Biochemist: The target is a probable nicotinate-nucleotide adenylyltransferase from Actinomycetota.

Target sequence: MIKIKNCAIFGGTFDPIHNGHLHLIKSILDLERFERLVIVPAGDPWQKDTEASSNQRLEMLELAIAGVGVEISNCELNRVGPSYAIDTVKELRDEFPAEQYTWVLGSDAFAKIETWHKIEELVELVDFLVVVRPGSSSPTPSLKMRFEIIELGALDISATAIRKKVATRQSVAELVPAQVWQYIKANGLYGAA

Starting minibinder: SARMEEKVEERERHIEVRIYIYDDDGYWPVFSVVFPKDSDPDYKKERAEKLLKKARKQMEKLQ

Modelled complex:
């Protein structure tokens, strides 16, 4: 069967998915380098504390990316125990066959890349695309690996700031897709009334 | 020894300036910046020169 050439992987907690994530997703697609972009929501108990459940984060993600032309993989959400990028890549190779995989991440995560579980094996399986704001930099690792630091325009939006605004009765209508904001309110997420 | 190459790649809506490094294992891009097609040429030159400076620093780490 025909494999695609390059599959991009974008992991995140998405608590909630917001317009900053969507802007990044669109920017990645506009590079015209990847035949597929797979969004991987992080597993709850071993990655981060999250306020929305795994199912709620997934539902908001599905609402946000409807018609955008990207895929979601539930592999981390379905995993029992800790979720490591090396395991995710191995599962995605079966789920979404491609000749090459590119792990998309920010500079904060890349600064800690040498601490990732089995990083010496992981670097043989994927390239890294490190997104930074124009004029910003990223520390580069001592470990030899294939990475590209790319300056892309970005929106200054954070999920933490959104959760705080909702908890203090502030509207986030301009920070998330309308359907996501409706979902947050309907389900009382983050202290919404 | 390692060496660098700058490539300008034109796409439908934007231009990429990518800096590649070549060594014994092959080559790959290491630094990129993306411009809208209507960007100021002087601004593009300034940003490209900054990328080359970053790439030279990275090449020193490969030595």
């Amino acid at each position: 069967m025909i494999k695609i050439k390059n599959c991009a992987i974008f992991g995140g907690t998405f608590d909630p998915i917001h317009n900053g994530h969507l802007h990044l997703i669109k920017s990645i697609l506009d590079l015209e380098r990847f035949e597929r972009l797979v969004i991987v929501p992080a597993g709850d108990p071993w990655q981060k504390d999250t306020e929305a459940s795994s199912n709620q984060r997934l539902e908001m993600l599905e609402l946000a990316i409807a018609g955008v032309g990207v895929e979601i993989s539930n592999c981390e959400l379905n995993r029992v125990g800790p979720s490591y990028a090396i395991d995710t890549v191995k599962e995605l190779r079966d789920e979404f066959p491609a000749e090459q995989y590119t792990w998309v991440l920010g500079s904060d995560a890349f600064a800690k890349i040498e601490t990732w579980h089995k990083i010496e094996e992981l670097v043989e399986l994927v390239d890294f695309l490190v997104v930074v704001r124009p004029g910003s930099s990223s520390p580069t690792p001592s470990l030899k690996m294939r990475f590209e630091i790319i300056e892309l325009g970005a929106l200054d939006i954070s999920a933490t700031a959104i959760r705080k605004k909702v908890a203090t009765r502030q509207s986030v209508a301009e920070l998330v897709p309308a359907q996501v904001w409706q979902y947050i309110k309907a389900n009382g997420l983050y202290g919404a009334a | 020894s390692a060496r660098m190459e700058e490539k300008v790649e034109e796409r439908e809506r934007h231009i990429e300036v990518r800096i590649y490094i070549y060594d014994d294992d092959g080559y790959w891009p290491v630094f990129s910046v993306v411009f809208p097609k209507d960007s100021d040429p002087d601004y593009k030159k300034e940003r490209a020169e900054k990328l080359l400076k970053k790439a030279r620093k990275q090449m020193e780490k490969l030595q």

Structural biologist: All the structures and binding outcomes here are computed, not measured.

Biochemist: Does predicted binding survive the binder mutations Trp28→Glu and Ser32→Ala intact?

Structural biologist: No, it weakens. Both sit in the binder's third strand, where Trp28 rests against target Arg146, and Ser32 hydrogen-bonds to target Glu148 while its backbone pairs with Ile149 and Glu151. The mutant cannot be placed reliably, and neither mutation can be singled out. The starting design remains the current lead.

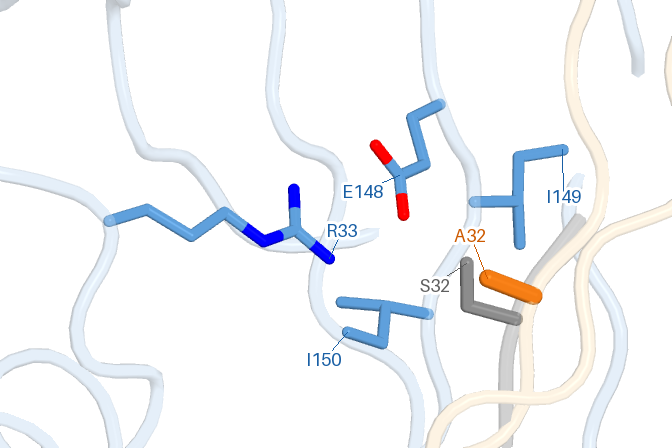
Ser32→Ala near target Arg33, Glu148, Ile149 and Ile150, with the old side chain gray, the new one orange and target residues blue. Dashes in these pictures mark polar contacts in a single prediction; the text goes by what most predictions agree on, which may be fewer bonds.

Biochemist: What would you anticipate from Trp28→Glu alone?

Structural biologist: Essentially no predicted change, so it is not kept. The contact with target Arg146 goes and the glutamate only grazes Phe147, but binder Tyr27 settles against target Lys144 and Phe147, perhaps compensating. That casts suspicion on Ser32→Ala in the double mutant.

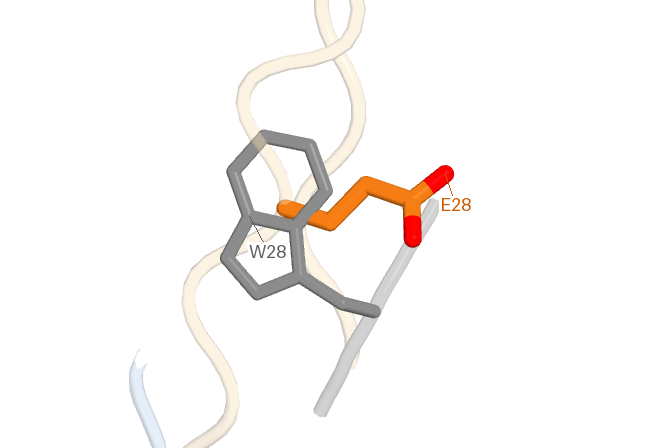
Trp28→Glu, with the old binder overlaid on the new pose and no target residue close enough to draw.

Biochemist: Is the Gln58→Tyr mutant predicted to bind more strongly?

Structural biologist: Yes, it appears to, and it becomes the current lead. In the binder's helix, Gln58 hydrogen-bonds to target Thr140. Tyrosine gives up that bond but lies against both Thr140 and Phe147, suggesting that this patch rewards an aromatic ring. Binder Arg13 also gains a salt bridge to target Asp30.

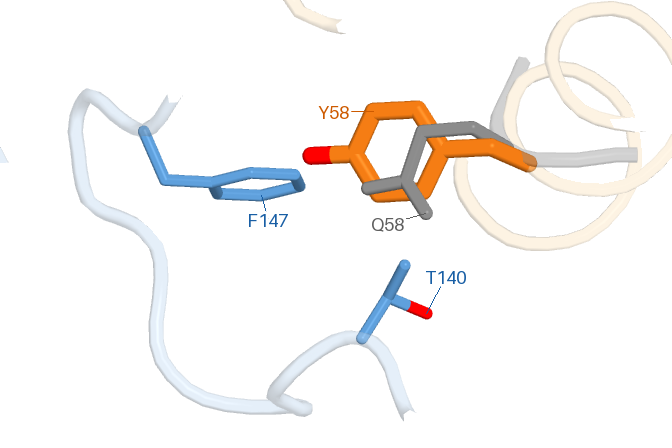
Gln58→Tyr beside target Thr140 and Phe147.

Biochemist: Does modelled binding hold up with Ser32→Thr?

Structural biologist: No, it weakens. Threonine keeps the hydrogen bond to target Glu148 and the backbone pairing, while adding contact with Glu148 and Ile150. No bond at this position is lost, so crowding by the extra methyl is only a guess. Serine stays.

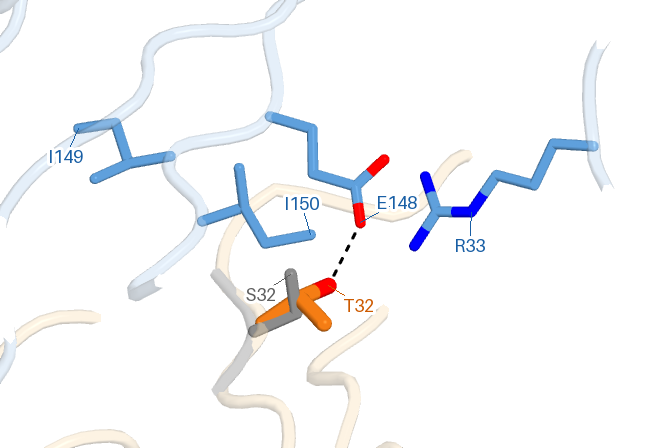
Ser32→Thr among target Arg33, Glu148, Ile149 and Ile150.

Biochemist: What would you expect from Arg18→Met?

Structural biologist: A predicted decline. Arg18, in the binder's second strand, forms a salt bridge with target Glu148 despite lying near the positive Arg33. Methionine loses the bridge and merely brushes Arg33. The attraction seems to outweigh the repulsion, and arginine stays.

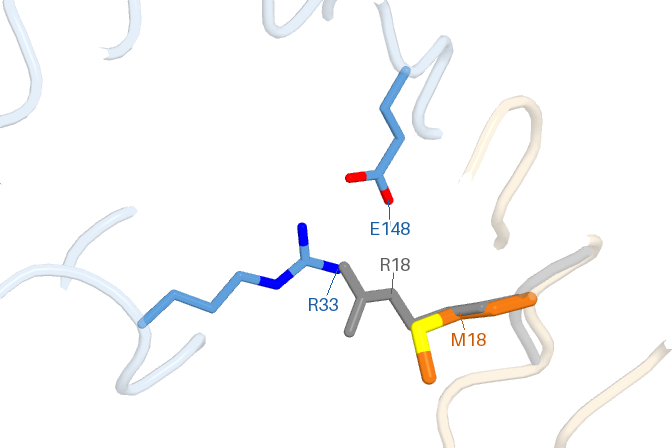
Arg18→Met near target Arg33 and Glu148.

Biochemist: Is the mutant with Pro29→Phe and Lys61→Thr predicted to bind more tightly?

Structural biologist: No, it appears weaker and is dropped. Position 29, in the third strand, trades contact with target Glu148 for Phe147. Binder Trp28 and Val30 gain backbone bonds to Phe147, while Val34 loses its own to Glu151. In the helix, threonine forfeits Lys61's hydrogen bonds to target Thr140. Either mutation could be responsible.

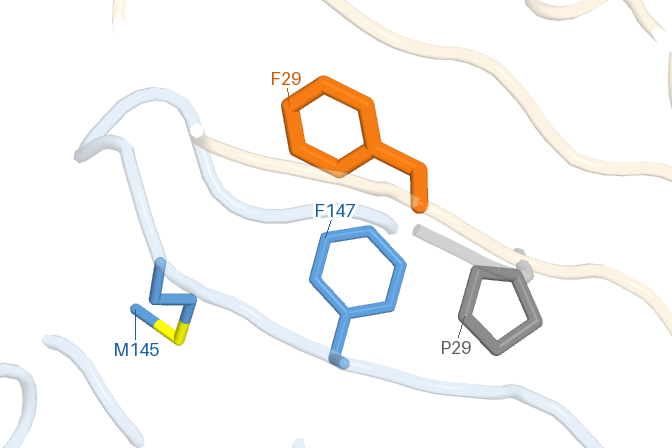
Pro29→Phe near target Met145 and Phe147, with the old binder overlaid on the new pose.

Biochemist: Does predicted binding survive Glu16→Lys with Arg18→Lys?

Structural biologist: No, it weakens sharply, and no dependable pose emerges. In the current lead, these second-strand residues form salt bridges with target Arg33 and Glu148, respectively. Lys16 might repel Arg33, and the shorter Lys18 might reach Glu148 poorly, but their effects cannot be separated. Neither is kept.

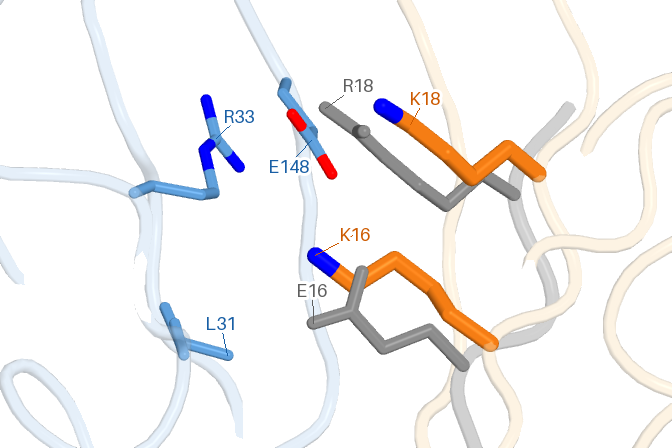
Glu16→Lys and Arg18→Lys near target Leu31, Arg33 and Glu148.

Biochemist: If you tried Val33→Ser, what would you anticipate?

Structural biologist: About the same predicted binding, so the current lead stands. Binder Val33, in the third strand, touches target Glu151. Serine preserves that contact and adds a hydrogen bond, which may gain little because both groups could otherwise bond to water.

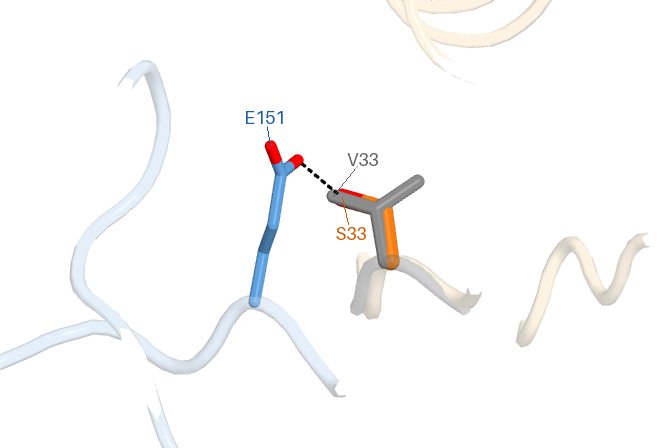
Val33→Ser beside target Glu151.

Biochemist: Is Ser32→Ala by itself predicted to strengthen binding?

Structural biologist: No, it appears to weaken it. Alanine retains the backbone pairing and touches target Glu148 and Ile150, but cannot hydrogen-bond to Glu148's side chain. Since threonine keeps that bond and also falls short, the site probably needs both serine's hydroxyl and its small size. Serine stays.

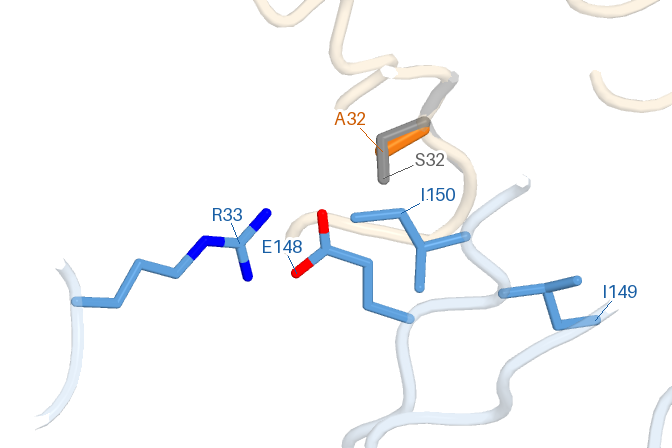
Ser32→Ala among target Arg33, Glu148, Ile149 and Ile150.

Biochemist: Does modelled binding come through Val33→Pro intact?

Structural biologist: No, it falls steeply, and the mutant is discarded. Valine lies against target Glu151, whereas the proline mutant has no trustworthy pose. Serine is tolerated here, so the likely problem is the backbone: proline lacks an amide hydrogen and could distort the strand that pairs with the target.

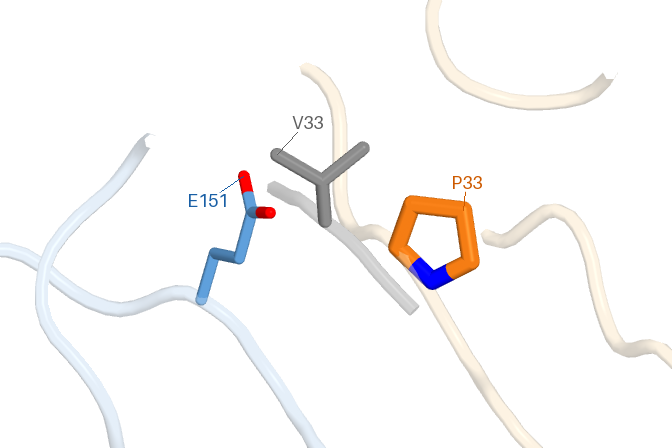
Val33→Pro near target Glu151.

Biochemist: What outcome would you expect from Arg18→Ala with Ser32→Trp?

Structural biologist: A large predicted decline, with the complex too uncertain to read. Both side chains that bond to target Glu148 are replaced, and tryptophan may be too bulky for serine's place. The blame cannot be divided, and the current lead stands.

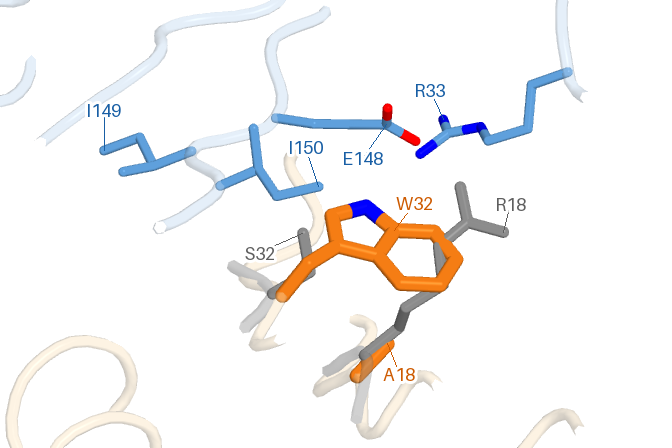
Arg18→Ala and Ser32→Trp near target Arg33, Glu148, Ile149 and Ile150.

Biochemist: Is the Glu16→Gln mutant predicted to bind more strongly?

Structural biologist: Yes, it appears stronger and becomes the current lead. The salt bridge to target Arg33 gives way to hydrogen bonds with Arg33 and the backbone of Leu31. Glutamine's amide can donate to a backbone carbonyl, as glutamate cannot, which may explain the gain. Binder Arg11 and His14 also settle against target Glu32 and Asp30.

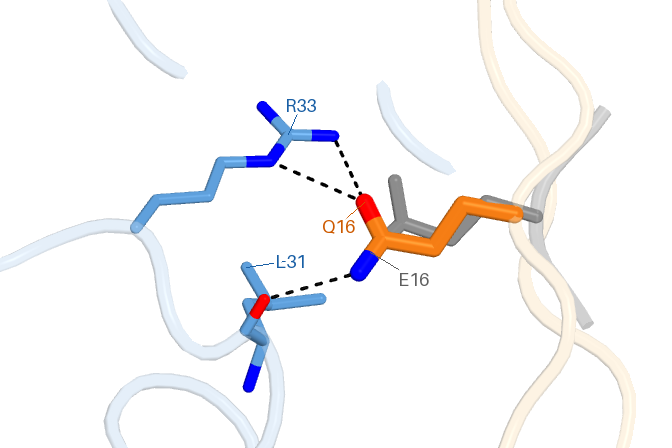
Glu16→Gln beside target Leu31 and Arg33.

Biochemist: Does predicted binding survive Tyr27→Phe with Pro29→Ala?

Structural biologist: Yes, and it improves greatly, making this the current lead. In the third strand, Tyr27 has no lasting target contact, whereas phenylalanine lies against Lys144 and Met145. Position 29 shifts from target Glu148 to Phe147, and binder Val30 gains a backbone bond to Phe147, though Gln16 loses its bond to Arg33. Added nonpolar contact and longer strand pairing could both help, but neither mutation can claim the credit alone.

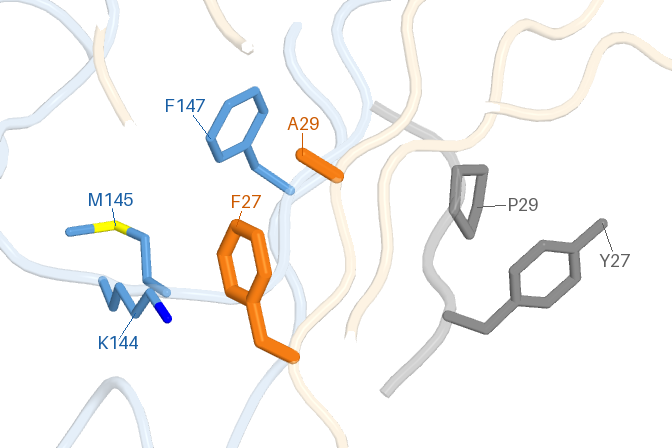
Tyr27→Phe and Pro29→Ala near target Lys144, Met145 and Phe147, with the old binder overlaid on the new pose.

Biochemist: What would you anticipate from Val30→Ala?

Structural biologist: Essentially no predicted change, so valine stays. Alanine keeps the backbone bonds to target Phe147 and Ile149 and the contact with Glu148. This position seems to work mainly through its backbone.

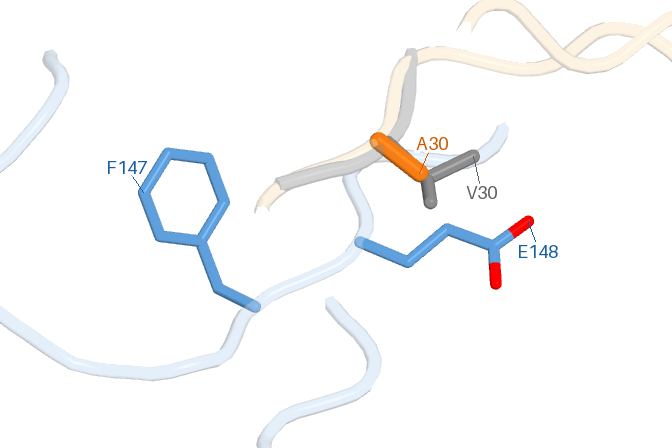
Val30→Ala beside target Phe147 and Glu148.

Biochemist: Is Phe31→Ile predicted to tighten binding?

Structural biologist: No, binding appears much weaker, so phenylalanine stays. From the third strand, its ring reaches target Thr140, Phe147 and Ile149, while isoleucine scarcely meets even Ile149. Being hydrophobic is apparently not enough without the ring's reach and breadth.

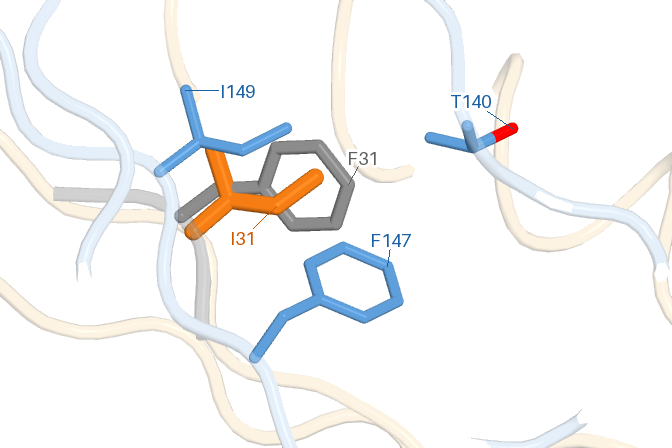
Phe31→Ile near target Thr140, Phe147 and Ile149.

Biochemist: Does modelled binding survive Asp38→Ser?

Structural biologist: Yes, essentially unchanged. Neither side chain at this binder loop position makes a persistent target contact, which probably explains the indifference. The mutation is not kept.

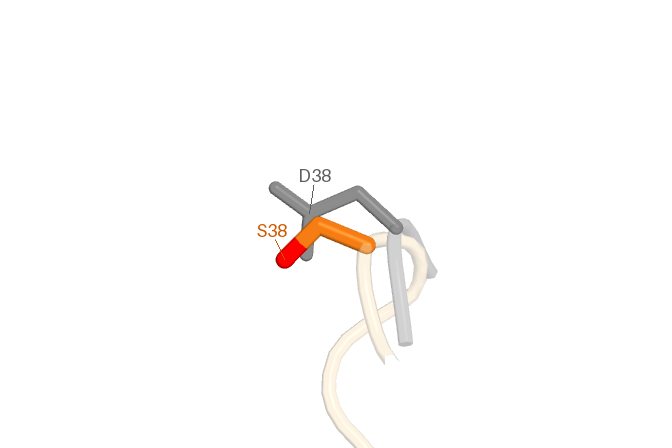
Asp38→Ser, with no target residue close enough to draw.

Biochemist: Which design is best overall?

Structural biologist: The one carrying Glu16→Gln, Tyr27→Phe, Pro29→Ala and Gln58→Tyr. It is predicted to bind far better than the start, with a confidently modelled interface.

Final sequence: SARMEEKVEERERHIQVRIYIYDDDGFWAVFSVVFPKDSDPDYKKERAEKLLKKARKYMEKLQ

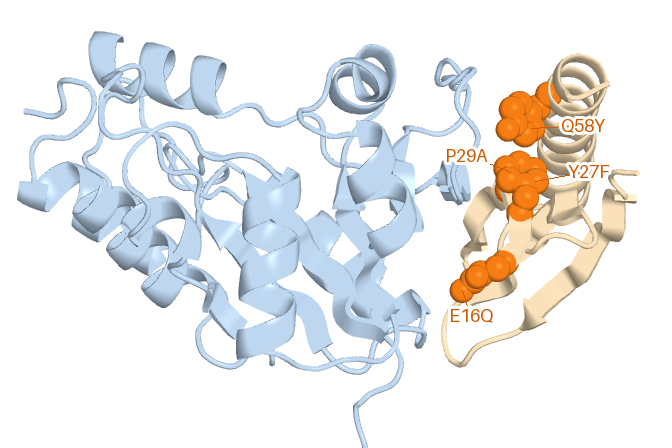
The whole final complex, with the target pale blue, the binder pale orange and side chains that differ from the start as orange spheres.

Biochemist: What does this target want from a binder?

Structural biologist: The predictions favor a strand that pairs, through binder positions 30, 32 and 34, with the backbone of target Phe147, Ile149 and Glu151. They favor aromatic rings at binder positions 31 and 58 over target Thr140 and Phe147, with Phe27 and Ala29 supported as a pair. Target Glu148 is best served by binder Arg18 and the small hydroxyl-bearing Ser32, and position 16 does better with a neutral amide than an acid.

Binder positions 28, 30, 33 and 38 tolerate some substitution. The predictions argue against proline at 33, shrinking Phe31, replacing Ser32, giving up Arg18's salt bridge, or putting lysines at both 16 and 18.